A binder for this site on the DUF1330 domain-containing protein from Shewanella faces a mixed chemical problem. Nonpolar side chains on helices and strands lie close to lysines and a glutamate, so it has to cover greasy surface without burying a charge that has no partner.

Target sequence: MKTLLLIQARVWSLGWTKDYFNNVPGLMHEYGGQYILKATKLELVEGEDEPWQQLLIAEFPTPESAKAFYSSAAYESWKALRQKHGEYRIQLVSG

Starting antibody Fv: VH: EVQLQQSGTVLARPGASVKMSCEASGYDPFGSEMHWVKQRPGQGLEWIGAIDLEYGETSYIQKFKGKAKLTAVTSTTSVYMELSSLTNEDSAVYYCTLLDIVLPNYYWGQGTLVTVSA VL: EIVLTQSPVTLSVTPGDSVSLSCRASRDIRFSLHWFQQTSHESPRLLIKYIHTQASGIPSRFSGSGSGTDFTLSINSVETEDFGMYFCQQSFDTPYTFGGGTKLEIK

Folding the sequences together gives this model.
């Protein structure tokens, strides 16, 4: 059963994203993962908070593979770059 | 749905320049790059360069630096490639292809034939 | 620039045969190797991305394998529509070079 990585973001600057997305999808593939959805036009239908600016969904074979990607040495600098320029809520979705 | 439409066949003389277009629709600028590929008759694919559709940043293979120039109009779905100082070696089909770097997929134009002859 | 070397240059087969096409990179490109098909009179299309992930709508008879510098495209039971050119491409580092291609032709 595939695991989903649900990524919600508010991004403060945009100059960093080209390098990030030129590298991170390939790295995900090394762990069996890939992005399967991107959305940058989000409309709040219900709730009181401002909607997130972006929604990305990645799939991985297992929760362990998603966590291995997230904690990998190769991802560490990309994680730091992303976190410097945005606010994120990232959740694993299983089952 | 992503759709690419390239400009028509070009007949040119040696030494001239040609500017061809690629009209794109149905894409999200986020993560989109327009790549250009040359193919001479009966030969393989040769990557020329790319232009980022979000920021306009360009990159080229060394052989085409100073030979090819990629531009995009800021408000538009149009990307252009200009080839300068044409020679017989520039006779080829030139493809534009849109790459989504987040959800990797390639959408190809139909190609523009350029023929250079005296 | 990363050089991709494809072999064989030409492969002549009968429909129903299974074949393997090779692509070797001049340096480690990790997972960033993709395969394209180009049949006569058409634009190329993506077959396989990141070594082994099939692109949308690609028949299961196409598969990819390899790692690092040595990569293989396999076609299980070639069909008549499969004849044409096959190219590998790397996206590890700019410029995003292509291999020289393998022509798959009917015997």

Binder residues are marked VH or VL, and unmarked ones are the target's. Numbering is sequential along each chain. Nothing here is measured: the structures are predictions, and the effect of each change is inferred from a computed score for the interface.

At the start, VH CDR-H3 lies against target F21 and the strand from Y35 to K38. VH carboxylates pair with K18 and K38, while VL meets the helix bearing G26, H29 and E30. Each step alters the best design so far.

## Step 1: VH 31 and VL 30

What happens with VH G31D in CDR-H1 and VL R30L in CDR-L1?

Result: The design ranks worse. VL R30 has a salt bridge with target E30, whereas leucine has no charge and only grazes N23. VH D31 brushes F21 and K38. The pose shifts, adding CDR-H3 contacts but separating VH F30 from F21. The lost charge pair is a plausible cost, though the two changes cannot be told apart.

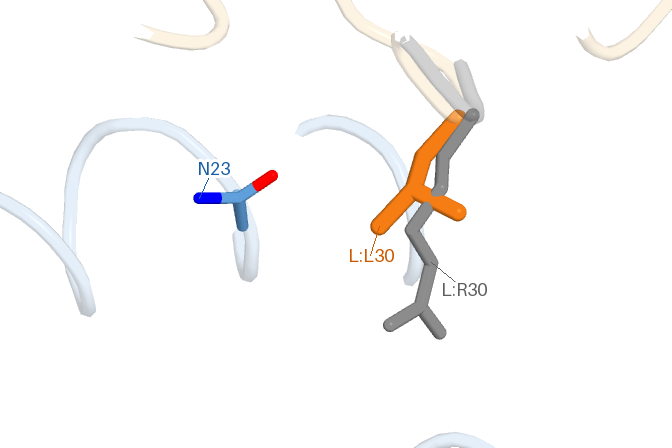
VL R30L near target N23, with the old binder laid onto the new pose, the old side chain gray, the new one orange and target residues blue. Dashes in these pictures mark polar contacts in a single prediction; the text counts only contacts that most of the models share.

## Step 2: VH 33 and VL 50

How do VH E33G in CDR-H1 and VL Y50Q in CDR-L2 fare?

Result: The pair is predicted to impair binding. Glycine gives up the VH E33 salt bridge to target K18. Glutamine only skims P25, where the tyrosine ring rests on G26 and H29. The binder moves, also breaking the salt bridges from VH D52 to K18 and VL R30 to E30. Either change could be responsible.

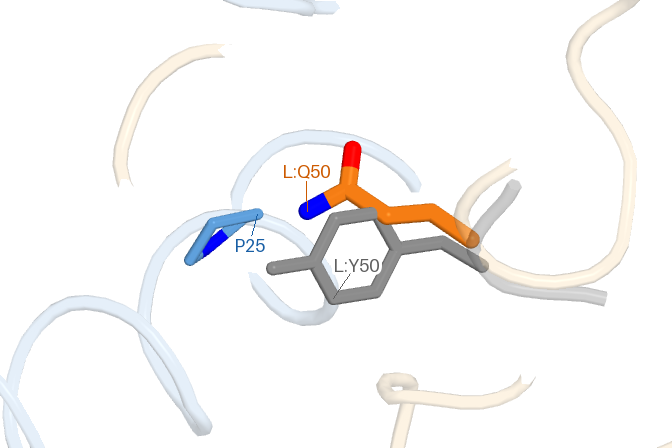
VL Y50Q near target P25, with the old binder laid onto the new pose.

## Step 3: VL 31

What does VL F31L do in CDR-L1?

Result: It is inferior by the score. Leucine touches target H29 and E30 just as phenylalanine does, and small gains and losses occur in VH. The contacts offer no clear explanation, although a flat ring may cover this helix surface better than a branched chain.

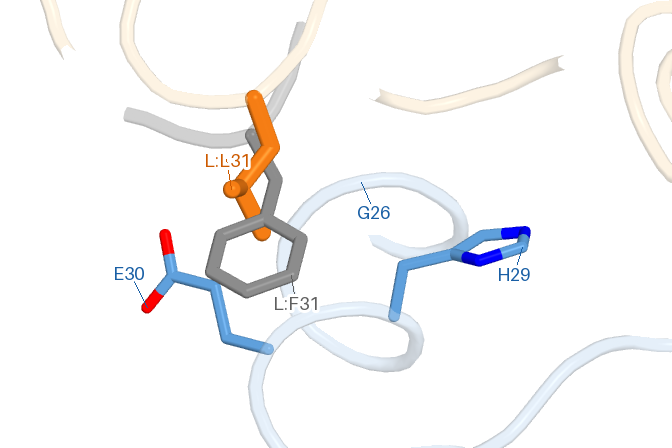
VL F31L beside target G26, H29 and E30.

## Step 4: VH 102

What is the effect of VH V102I in CDR-H3?

Result: The change is predicted to be beneficial and is carried forward. Isoleucine keeps valine's partners, target F21, Y35 and K38. Its extra carbon probably fills this largely nonpolar space more fully while preserving the branched shape. Elsewhere, VH F30 gains contact with Q54, and VH D52 stops packing against K18.

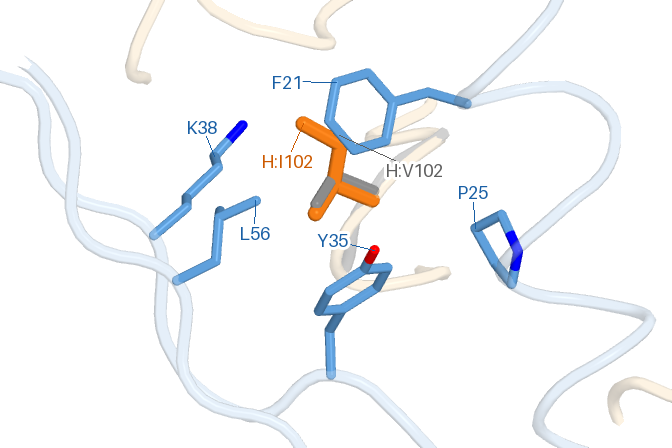
VH V102I among target F21, P25, Y35, K38 and L56.

## Step 5: VH 31

How does VH G31N in CDR-H1 compare?

Result: It ranks worse. Glycine hardly reaches target K38, while asparagine lies against F21, and VH L103 loses its contact with K38. Like aspartate in step 1, asparagine brings a polar group up to an aromatic ring, which may cost more in lost hydration than it returns. The loop may also prefer glycine's flexibility.

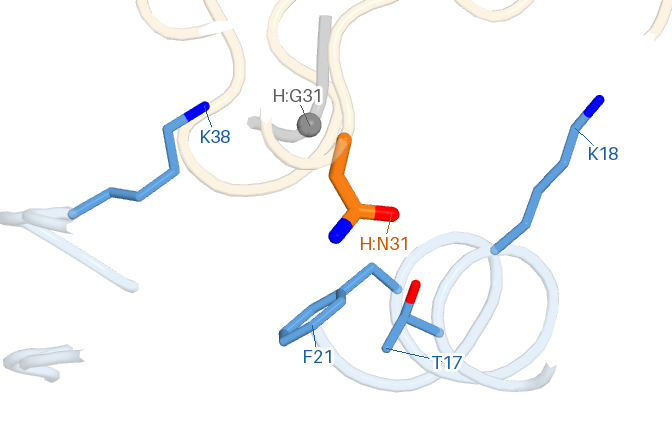
VH G31N with target T17, K18, F21 and K38.

## Step 6: VH 33 and 55

What follows from VH E33D in CDR-H1 with VH Y55E in CDR-H2?

Result: The pair is predicted to be neutral and is not kept. The shorter aspartate still forms the salt bridge to target K18. VH E55 only brushes L14 and G15, giving up tyrosine's packing on L14 and hydrogen bond to T17. Those loop contacts may matter little, unless the two changes offset each other.

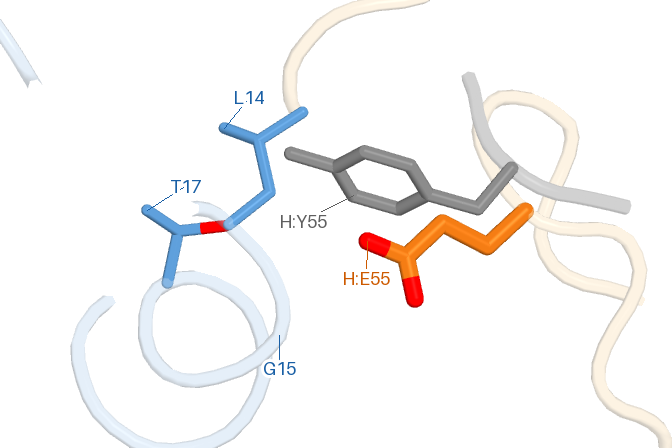
VH Y55E near target L14, G15 and T17.

## Step 7: VH 101 and VL 93

What comes of VH I101L in CDR-H3 with VL D93E in CDR-L3?

Result: The design is superior by the score, and both changes are carried forward. VH L101 keeps contact with target F21 and adds N22, perhaps because leucine branches farther from the backbone. Neither acid at VL 93 has a steady target contact. Leucine is the more visible explanation, but it is not tested alone.

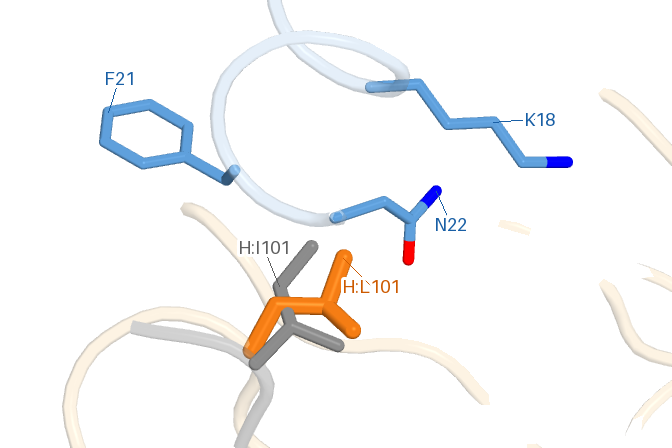
VH I101L beside target K18, F21 and N22.

## Step 8: VH 102 and 103

How does CDR-H3 respond to VH I102N and VH L103F?

Result: The design ranks far worse. VH N102 touches target Y35 and hydrogen bonds to its backbone, but loses F21 and K38. VH L103 lies along Y35, I36, L37 and K38, whereas phenylalanine finds no stable contact. One new hydrogen bond seems a poor exchange for so much nonpolar packing, though each change's share is unknown.

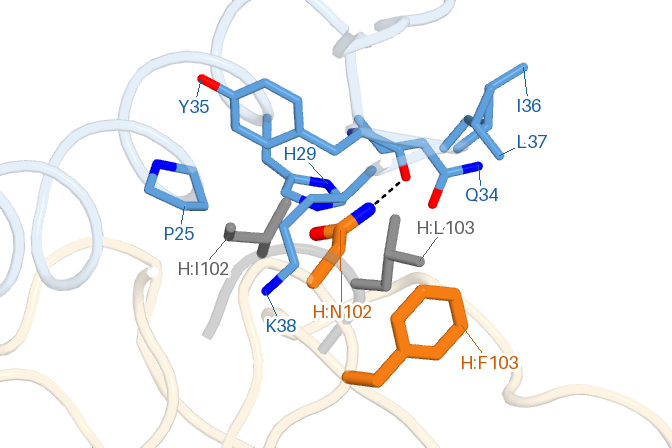
VH I102N and VH L103F with target P25, H29 and Q34 through K38.

## Step 9: VH 55 and VL 31

What happens when VH Y55F in CDR-H2 accompanies VL F31L in CDR-L1?

Result: Together they are predicted to be deleterious. VH F55 still rests on target L14, and VL L31 on H29 and E30. Nearby, VH D28 and VH F30 lose packing against K38, as does VL R30 against E30. Since VL F31L ranks worse alone in step 3, the missing tyrosine hydroxyl need not be the cause.

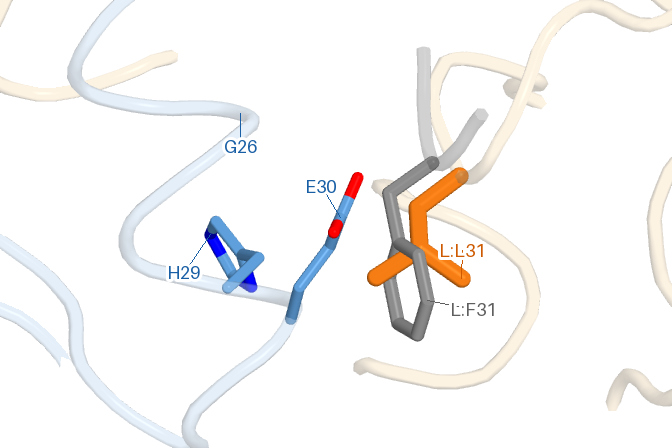
VL F31L next to target G26, H29 and E30.

## Step 10: VL 32

What does VL S32F do in CDR-L1?

Result: It is predicted to impair binding greatly. Serine has no steady target contact, while phenylalanine reaches G26. VL R30 loses packing against E30, and VH D28 trades K38 for T40. Glycine lets a binder approach a helix closely, so a bulky ring here may crowd that approach.

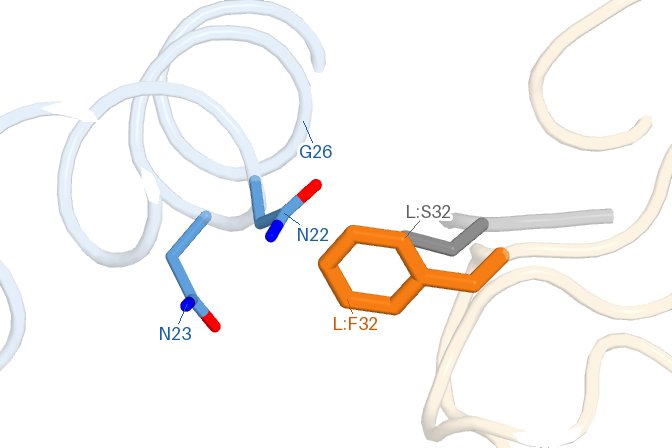
VL S32F near target N22, N23 and G26.

## Step 11: VH 102 and VL 31

How do VH I102F in CDR-H3 and VL F31L in CDR-L1 fare?

Result: They are far inferior by the score. VH F102 keeps target F21, Y35 and K38 and reaches L56, but its neighbours suffer: VH L101 loses N22 and VH L103 loses K38. VL L31 trades H29 for G26. The VH ring may be too large for its space, although the VL change probably contributes too.

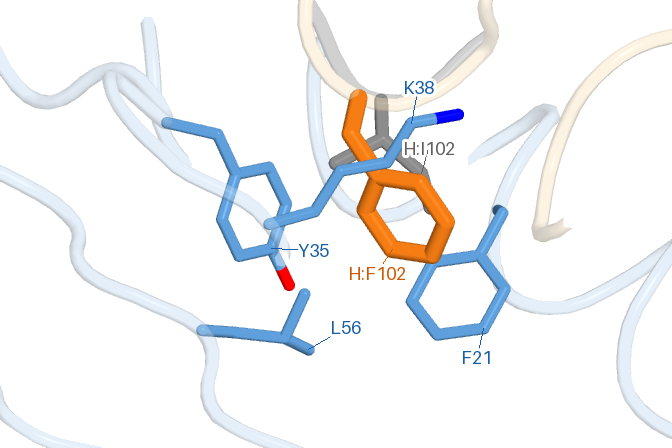
VH I102F among target F21, Y35, K38 and L56.

## Step 12: VH 30

What is the effect of VH F30S in CDR-H1?

Result: This single change ranks far worse. Phenylalanine packs against target F21, K38, T40 and Q54. Serine retains only the backbone hydrogen bond to K38, which needs no particular side chain. The cost therefore appears to come from losing the ring's broad coverage.

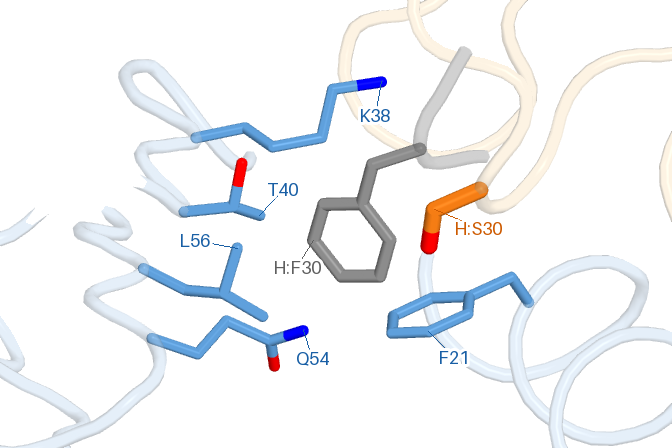
VH F30S with target F21, K38, T40, Q54 and L56.

## Step 13: VH 32 and 104

What follows from VH S32Y in CDR-H1 with VH P104G in CDR-H3?

Result: The pair is predicted to improve binding, and both changes are carried forward. Serine only grazes target K38, while tyrosine packs against it, taking over as VH D28 and VH F30 lose that packing. An aromatic face suits lysine's long carbon chain. VH D28 also gains a hydrogen bond to T40, and VH Y55 one to the G15 backbone. VH 104 has no steady contact before or after, but glycine may relax the loop, so the credit cannot be assigned.

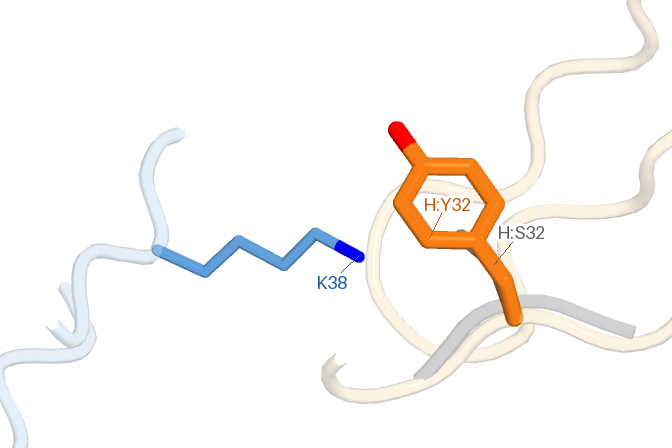
VH S32Y beside target K38.

## Step 14: VH 30

How does VH F30R in CDR-H1 compare?

Result: It is inferior by the score. Arginine keeps the backbone hydrogen bond to target K38 and the contact with T40, but loses F21 and Q54. Length alone apparently cannot replace the ring, and a positive charge near K38 may be unwelcome.

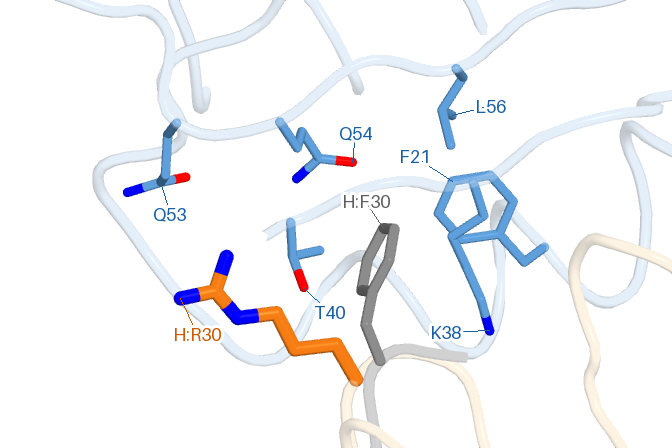
VH F30R with target F21, K38, T40, Q53, Q54 and L56.

## Step 15: VL 31 and 32

What comes of VL F31L and VL S32Y together in CDR-L1?

Result: The design ranks worse. VL L31 stays on target H29 and E30, and VL Y32 reaches G26, which serine does not. Across the interface, VH F30 replaces VH Y32 in packing against K38. Crowding at G26 would fit step 10, but the leucine could account for this result by itself.

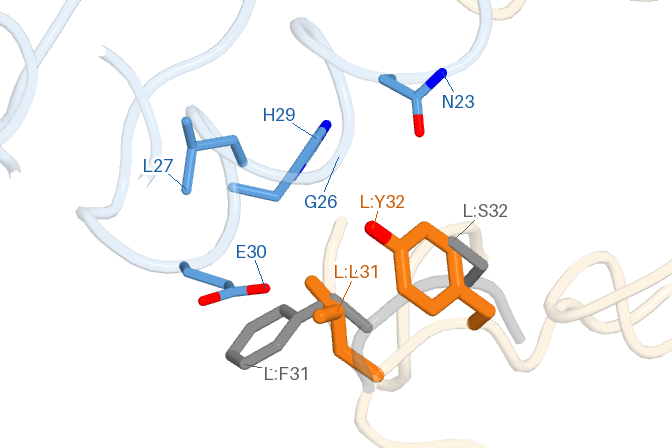
VL F31L and VL S32Y with target N23, G26, L27, H29 and E30.

## Step 16: VH 30

What does VH F30T do in CDR-H1?

Result: It is predicted to be deleterious. Threonine preserves the backbone hydrogen bond to target K38 and touches T40, but no longer reaches F21 or Q54. Serine and arginine lose these same partners, which suggests that spanning them is the ring's main contribution.

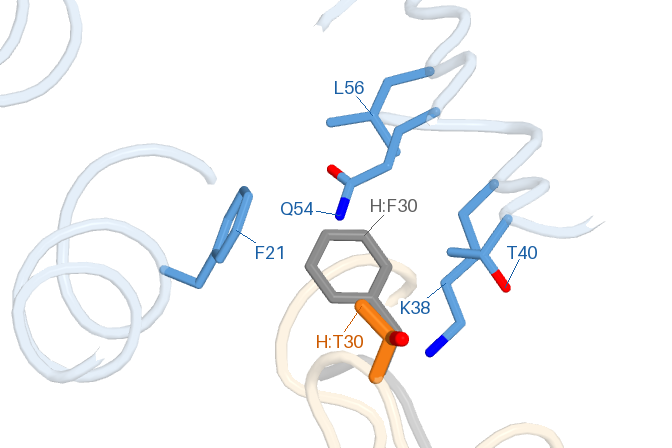
VH F30T with target F21, K38, T40, Q54 and L56.

## What this target wants

The best design overall comes from step 13 and carries VH S32Y, VH I101L, VH V102I, VH P104G and VL D93E. It ranks far better than the start, and its interface is predicted with confidence.

Final sequence: VH: EVQLQQSGTVLARPGASVKMSCEASGYDPFGYEMHWVKQRPGQGLEWIGAIDLEYGETSYIQKFKGKAKLTAVTSTTSVYMELSSLTNEDSAVYYCTLLDLILGNYYWGQGTLVTVSA VL: EIVLTQSPVTLSVTPGDSVSLSCRASRDIRFSLHWFQQTSHESPRLLIKYIHTQASGIPSRFSGSGSGTDFTLSINSVETEDFGMYFCQQSFETPYTFGGGTKLEIK

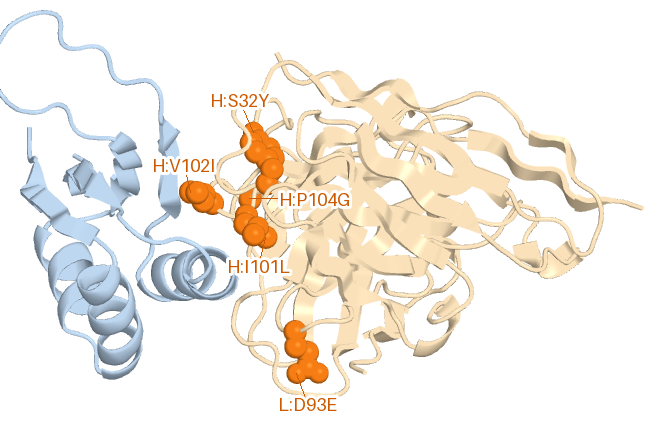
The whole final complex, with the target pale blue, the binder pale orange and side chains that differ from the start as orange spheres.

The predictions favor nonpolar cover for target F21 and the Y35 to K38 strand. Isoleucine suits VH 102, where it finally touches L56 as well, flanked by leucines at VH 101 and VH 103. Phenylalanine at VH 30 spans F21, T40 and Q54. Tyrosine at VH 32 lies against K38, though it is tested only alongside glycine at VH 104.

Around this core, the favored designs keep the charges paired: VH D100 with K38, an acid at VH 33 with K18, and VL R30 with E30. Rings at VL 31 and VL 50 cover the helix around H29, while VH 55 appears more tolerant.

The predictions argue against replacing VH F30 with a small or charged residue, putting leucine at VL 31, or adding a polar side chain at VH 31 or a ring at VL 32. Paired changes also count against asparagine or phenylalanine at VH 102 and phenylalanine at VH 103. A new contact is not enough here, and it appears to help only when the side chain fits without disturbing its neighbours.